The target was a DUF2508 family protein from the Bacillaceae. Its site was largely helical, with aromatic and aliphatic side chains lying beside charged ones, and extended into a loop near the C-terminus.

Target sequence: MAKKIKKSDMDEQLLDSIFKLENEWKHISSLLEQSIERPVHAVSREALAQANYLFLLREARHRKVSAMSFR

The binder was an antibody Fv, starting from: VH: QVQLQQSGAELARPGASVKLSCKASGYTFTFFEMQWLKQRPGQGLEWIGAIYPLIGYTKFTQKFKDKATLTADKSSTTAYMQLSSLASEDSAVYYCARLNYLRGEIQYWGQGTTLTVSS VL: QAVVTQESALTTSPGETVTLTCRSSTGFGGDDQDVNWVQEKPDHLFTGLIGGTSDRLPGVPARFSGSLIGDKAALIITGAQTEDEAIYFCALFYDFISVFGGGTKLTVL

Binder residues carry H: or L: for the heavy or light chain, and target residues have no prefix. Numbering is sequential along each chain and follows no antibody scheme. All structures and binding outcomes here were predicted, with no measured affinity behind them. Each step was compared with the baseline, the best design up to that point.

The first step was H:Y101L in CDR-H3. H:Tyr101 lay against Leu57, Arg58 and Arg61, and its backbone hydrogen-bonded to Arg61. The edit was predicted to be harmful and was dropped. The variant could not be placed reliably on the target. A flat ring can cover both a leucine and the long stems of arginines, which a smaller, branched side chain probably could not do.

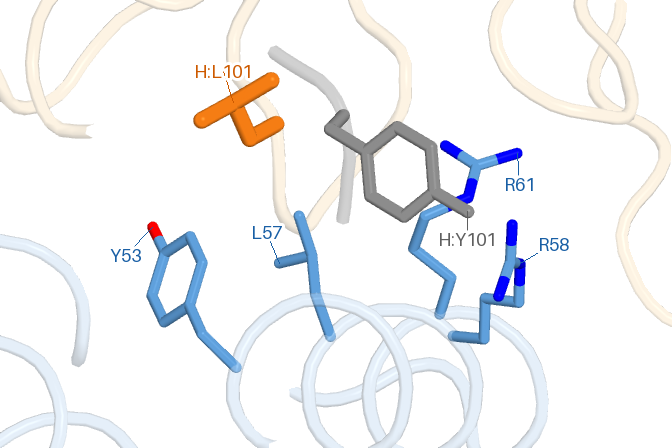
H:Y101L near Tyr53, Leu57, Arg58 and Arg61, with the old side chain gray, the new one orange and target residues blue. Throughout, dashed lines are the polar contacts of just the one model drawn; the text counts only contacts that most of the models share.

Step two paired H:T30R with H:F31H in CDR-H1. H:Thr30 only grazed Glu22, while H:Phe31 rested on Phe19, Glu22 and Phe70. The pair outperformed the baseline in silico by a wide margin and was kept. H:Arg30 formed a salt bridge with Glu22, despite sitting near the positive Lys26. H:His31 hydrogen-bonded to Glu22 and retained contact with Phe70, and H:Tyr52 gained a hydrogen bond to Tyr53. Giving the Glu22 carboxylate polar partners likely explained the gain, though neither edit was tested alone.

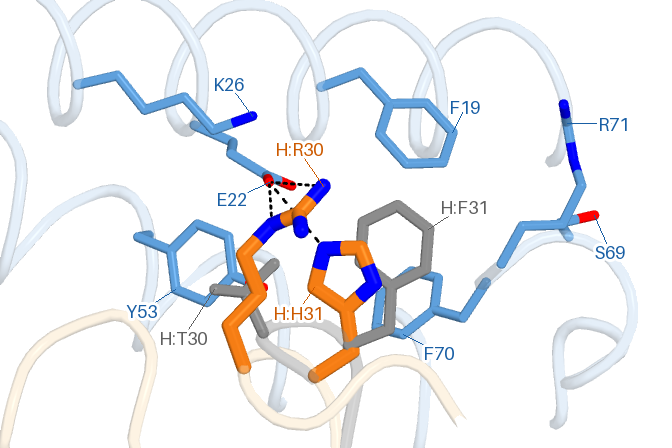
H:T30R and H:F31H with Phe19, Glu22, Lys26 and Phe70.

Next came H:L54A in CDR-H2, where H:Leu54 touched Glu22 and Tyr53 and made a backbone hydrogen bond to Trp25. The predicted effect was positive, and the edit joined the baseline. H:Ala54 touched only Glu22, and H:Arg30 was no longer close to Lys26. The smaller residue may have eased crowding and let the arginine avoid a like charge.

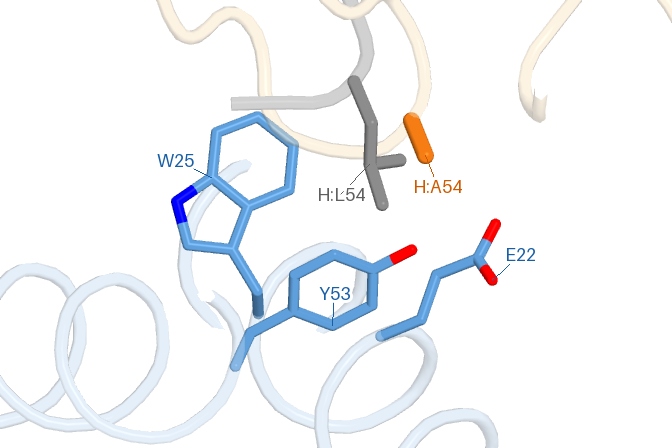
H:L54A beside Glu22, Trp25 and Tyr53.

Step four combined H:F32Y, H:G56S and L:Y94D. H:Phe32 contacted Phe70, H:Gly56 brushed Trp25 and Gln50, and L:Tyr94 had no lasting contact. Together they were predicted to be helpful, and all three were carried forward. H:Ser56 settled against Trp25, and L:Asp95 added packing to its salt bridge with Arg58. Neither H:Tyr32 nor L:Asp94 consistently reached the target. The new packing may have helped, but no single edit could be credited.

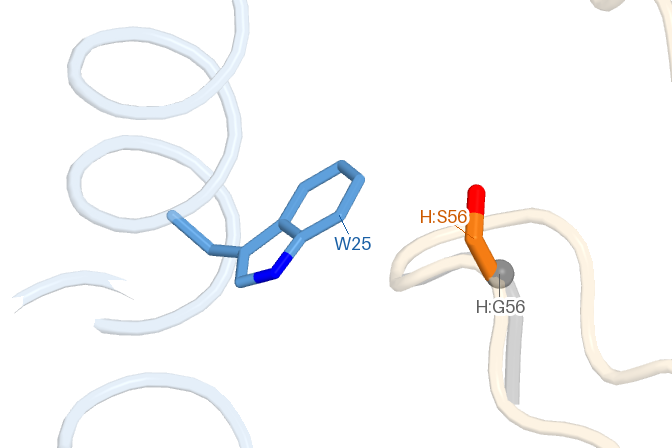
H:G56S next to Trp25.

In step five, H:Y101M and H:L102F replaced the tyrosine spanning Leu57, Arg58 and Arg61 and the leucine touching Ala60, Arg61 and Phe70. They were predicted to destabilize the complex greatly and were discarded. The binder shifted: H:Met101 held only Leu57, H:Phe102 reached Leu15 and Ile18, and H:His31 lost its bond to Glu22. The new hydrophobic contacts apparently did not repay the loss of the original fit.

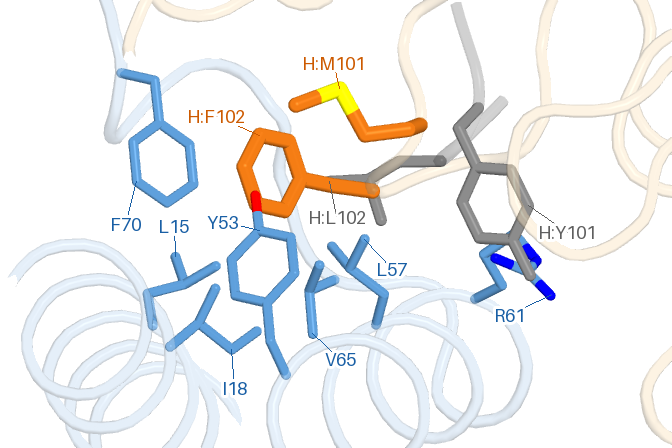
H:Y101M and H:L102F among Leu15, Ile18, Leu57, Arg61 and Phe70.

Step six, H:Y101N, changed only the tyrosine lying across Leu57 and the arginines. It underperformed severely in silico, leaving the baseline in place. No dependable binding pose emerged. Asparagine can form hydrogen bonds but offers little surface, again suggesting that the broad ring mattered.

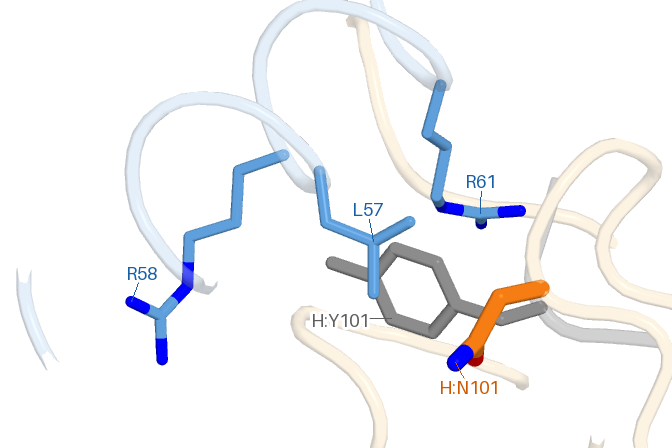
H:Y101N overlaid on the baseline pose, with Leu57, Arg58 and Arg61.

Step seven brought H:S56L, H:R103D and H:G104I. H:Ser56 touched Trp25, H:Arg103 touched Ala67, and H:Gly104 skimmed Arg61. The predicted effect was strongly negative, so none was kept. H:Leu56 still met Trp25, H:Asp103 hardly reached Val65 and Ala67, and H:Ile104 pressed on Arg61. The hydrogen bonds from H:His31, H:Tyr52 and the H:Tyr101 backbone disappeared. Added bulk or the charge reversal may have unseated the loops.

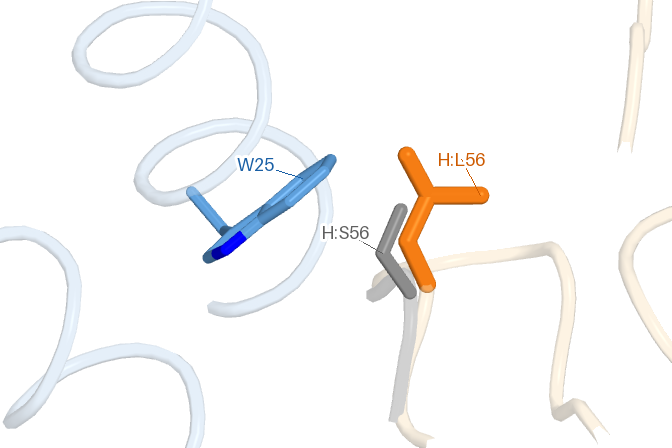
H:S56L next to Trp25.

H:Y57D, the eighth step, altered the CDR-H2 tyrosine resting on the target's Leu54. It was predicted to be very harmful and was set aside. The binder's position became uncertain. Although Arg58 was nearby, a short, charged side chain was probably poor cover for a leucine.

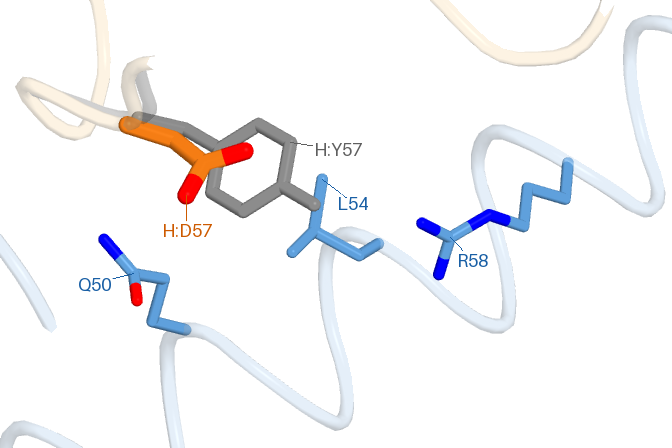
H:Y57D overlaid on the baseline pose, with Gln50, Leu54 and Arg58.

Step nine joined H:Y57P, L:D34N and L:D95A. Besides the tyrosine on Leu54, these replaced L:Asp34 and L:Asp95, the salt-bridge partners of Arg61 and Arg58 respectively. The variant fell far short of the baseline in silico and was dropped. It yielded no trustworthy pose. Neutralizing both aspartates plausibly hurt, but losing the tyrosine might have been enough by itself.

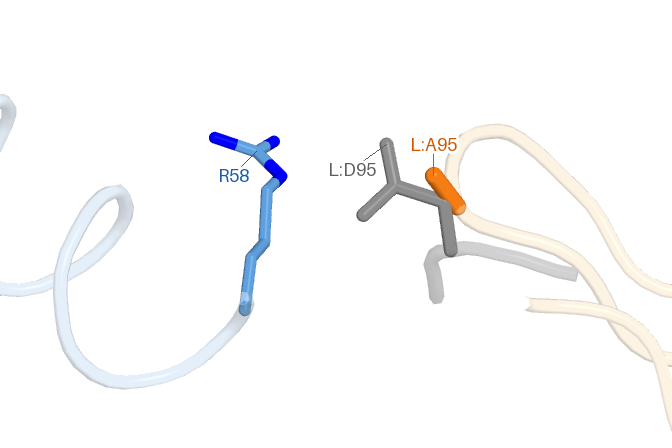
L:D95A overlaid on the baseline pose, with Arg58.

Step ten was L:I97P, at a CDR-L3 residue with no persistent target contact. The edit was predicted to destabilize the complex markedly and was not retained. Proline did not engage the target either, yet neighbouring L:Phe96 left Leu54, and the hydrogen bonds to Glu22 and Tyr53 vanished. Proline restricts the backbone, so it may have reshaped the loop and disturbed the interface indirectly.

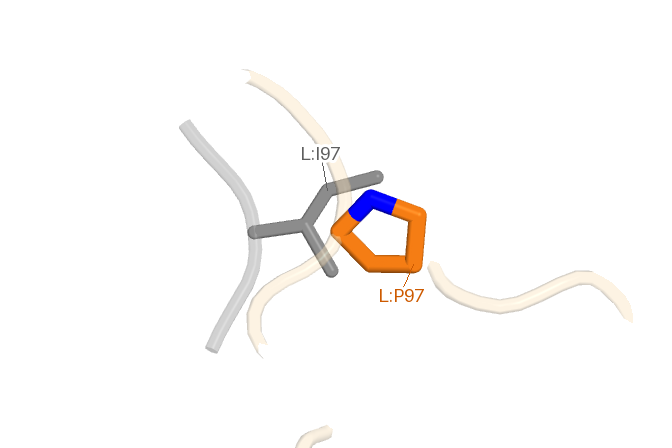
L:I97P, with no target residue near enough to draw.

Step eleven made H:Y57L, H:N100I and L:F93N. H:Tyr57 covered Leu54, H:Asn100 grazed Ala67, and L:Phe93 leaned on Arg61. The predicted effect was heavily negative, and the baseline stood. H:Leu57 kept the Leu54 contact, H:Ile100 just reached Arg61, and L:Asn93 lost hold of the target. H:Glu33 gained a salt bridge to Arg61, but H:Tyr52 left Tyr53 and H:Ile55 left Leu54. Removing aromatic rings on both chains may have loosened the fit.

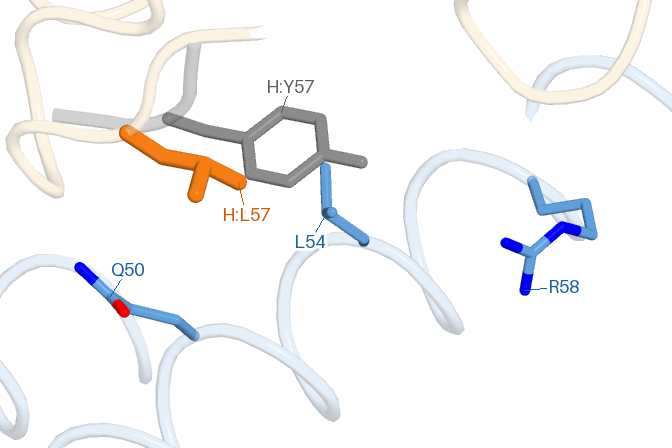
H:Y57L near Gln50, Leu54 and Arg58.

Step twelve grouped H:Y101A, L:D31E and L:D32S. H:Tyr101 spanned Leu57, Arg58 and Arg61, L:Asp31 brushed His62, and L:Asp32 hydrogen-bonded to His62 and, through its backbone, to Arg61. The set was predicted to be highly harmful and was discarded. H:Ala101 kept just the backbone bond to Arg61. L:Glu31 touched His62, while L:Ser32 met Arg58 without the aspartate's hydrogen bonds. This fitted a need for the ring at H:101, though the light-chain edits may have shared the blame.

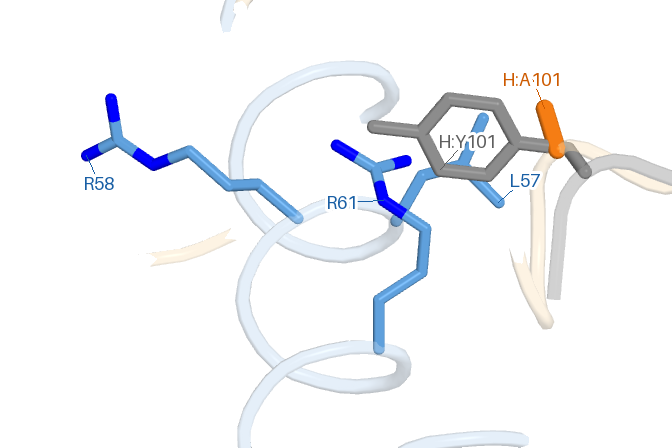
H:Y101A with Leu57, Arg58 and Arg61.

In step thirteen, H:I55M replaced an isoleucine nestled among Trp25, Gln50, Tyr53 and Leu54, with a backbone bond to Gln50. It underperformed in silico and was not adopted. H:Met55 preserved most of these contacts but traded Leu54 for Glu22, and H:Arg30 again approached Lys26. A compact, branched side chain seemed to suit this hollow better than a long, flexible one.

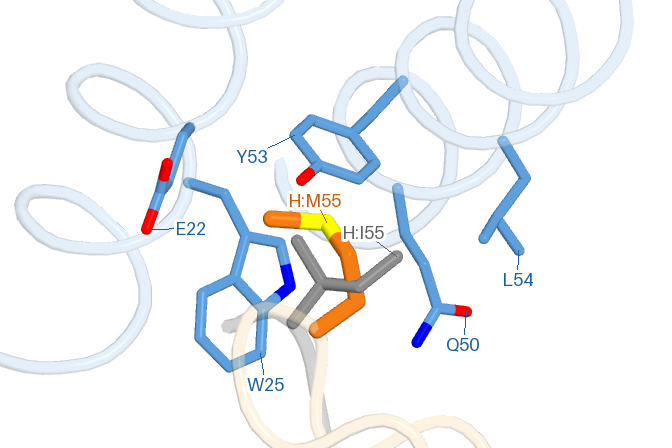
H:I55M among Glu22, Trp25, Gln50, Tyr53 and Leu54.

Step fourteen coupled H:R30L, at the salt bridge to Glu22, with H:I55R, at the isoleucine between Trp25 and Leu54. A large destabilization of the complex was predicted, and both were dropped. The variant had no reliable placement. Leucine could not pair with Glu22, and arginine brought a long, charged side chain to a mostly nonpolar hollow. Either could have been responsible.

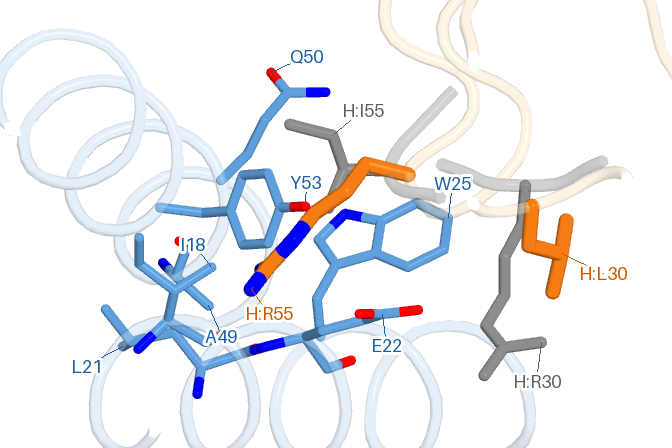
H:R30L and H:I55R overlaid on the baseline pose, with Glu22, Trp25, Gln50 and Tyr53.

H:Y52P followed, at the tyrosine that lay on Tyr53 and Leu57 and hydrogen-bonded to Tyr53. The edit was predicted to be very harmful, so the tyrosine stayed. H:Pro52 made no lasting contact, and H:Ile55 came away from Gln50. New interactions with Lys64 evidently did not compensate. Proline removed both ring and hydroxyl, and may also have distorted CDR-H2.

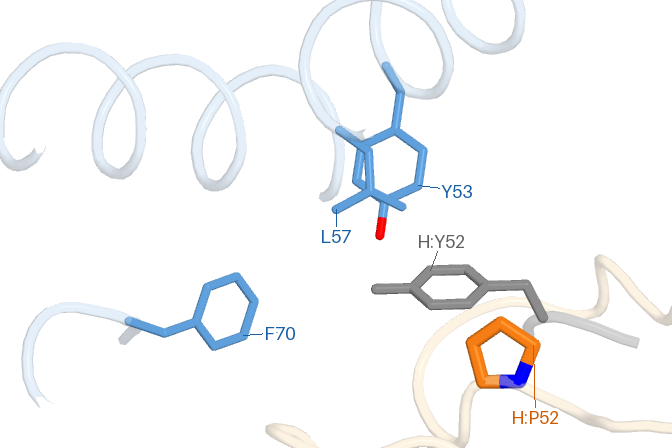
H:Y52P with Tyr53, Leu57 and Phe70.

Step sixteen comprised H:Y52F, H:A54L and H:S56G. H:Tyr52 engaged Tyr53 and Leu57, H:Ala54 touched Glu22, and H:Ser56 touched Trp25. The trio underperformed badly in silico and was not kept. H:Phe52 retained the packing without the hydrogen bond, H:Leu54 touched Glu22 and Tyr53, and H:Gly56 released Trp25. The missing hydroxyl may have mattered, but two earlier edits were undone at the same time.

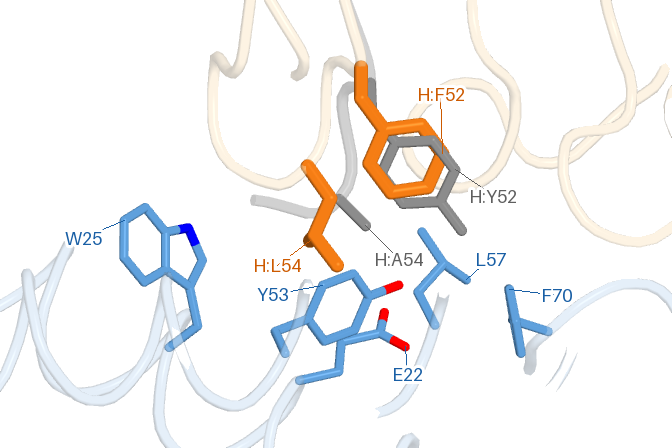
H:Y52F and H:A54L with Glu22, Trp25, Tyr53 and Leu57.

The best design overall was the one from step four, carrying H:T30R, H:F31H, H:F32Y, H:L54A, H:G56S and L:Y94D. It far outperformed the start in silico, with a confidently modelled interface.

Final sequence: VH: QVQLQQSGAELARPGASVKLSCKASGYTFRHYEMQWLKQRPGQGLEWIGAIYPAISYTKFTQKFKDKATLTADKSSTTAYMQLSSLASEDSAVYYCARLNYLRGEIQYWGQGTTLTVSS VL: QAVVTQESALTTSPGETVTLTCRSSTGFGGDDQDVNWVQEKPDHLFTGLIGGTSDRLPGVPARFSGSLIGDKAALIITGAQTEDEAIYFCALFDDFISVFGGGTKLTVL

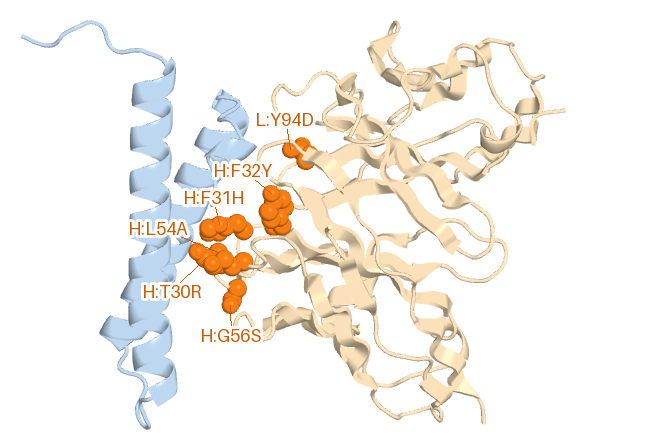
The final complex, with the target pale blue, the binder pale orange and side chains that differ from the start as orange spheres.

For this target, the predictions favored polar partners for Glu22, supplied together by H:Arg30 and H:His31, with the histidine also meeting Phe19, Phe70 and Arg71. Across the helical surface they favored tyrosines: H:Tyr101 over Leu57, Arg58 and Arg61, H:Tyr52 against Tyr53, and H:Tyr57 on Leu54. Around Trp25 they preferred branched H:Ile55 flanked by small residues, H:Ala54 and, less certainly, H:Ser56.

The favored design also met Arg61, Arg58 and His62 with L:Asp34, L:Asp95 and L:Asp32, and packed H:Leu102 and L:Phe93 against Arg61, though these were only ever changed alongside other residues. The predictions argued against giving up the three tyrosine rings, placing long side chains at H:55, or putting proline at H:52 or L:97, even though L:97 made no steady contact with the target.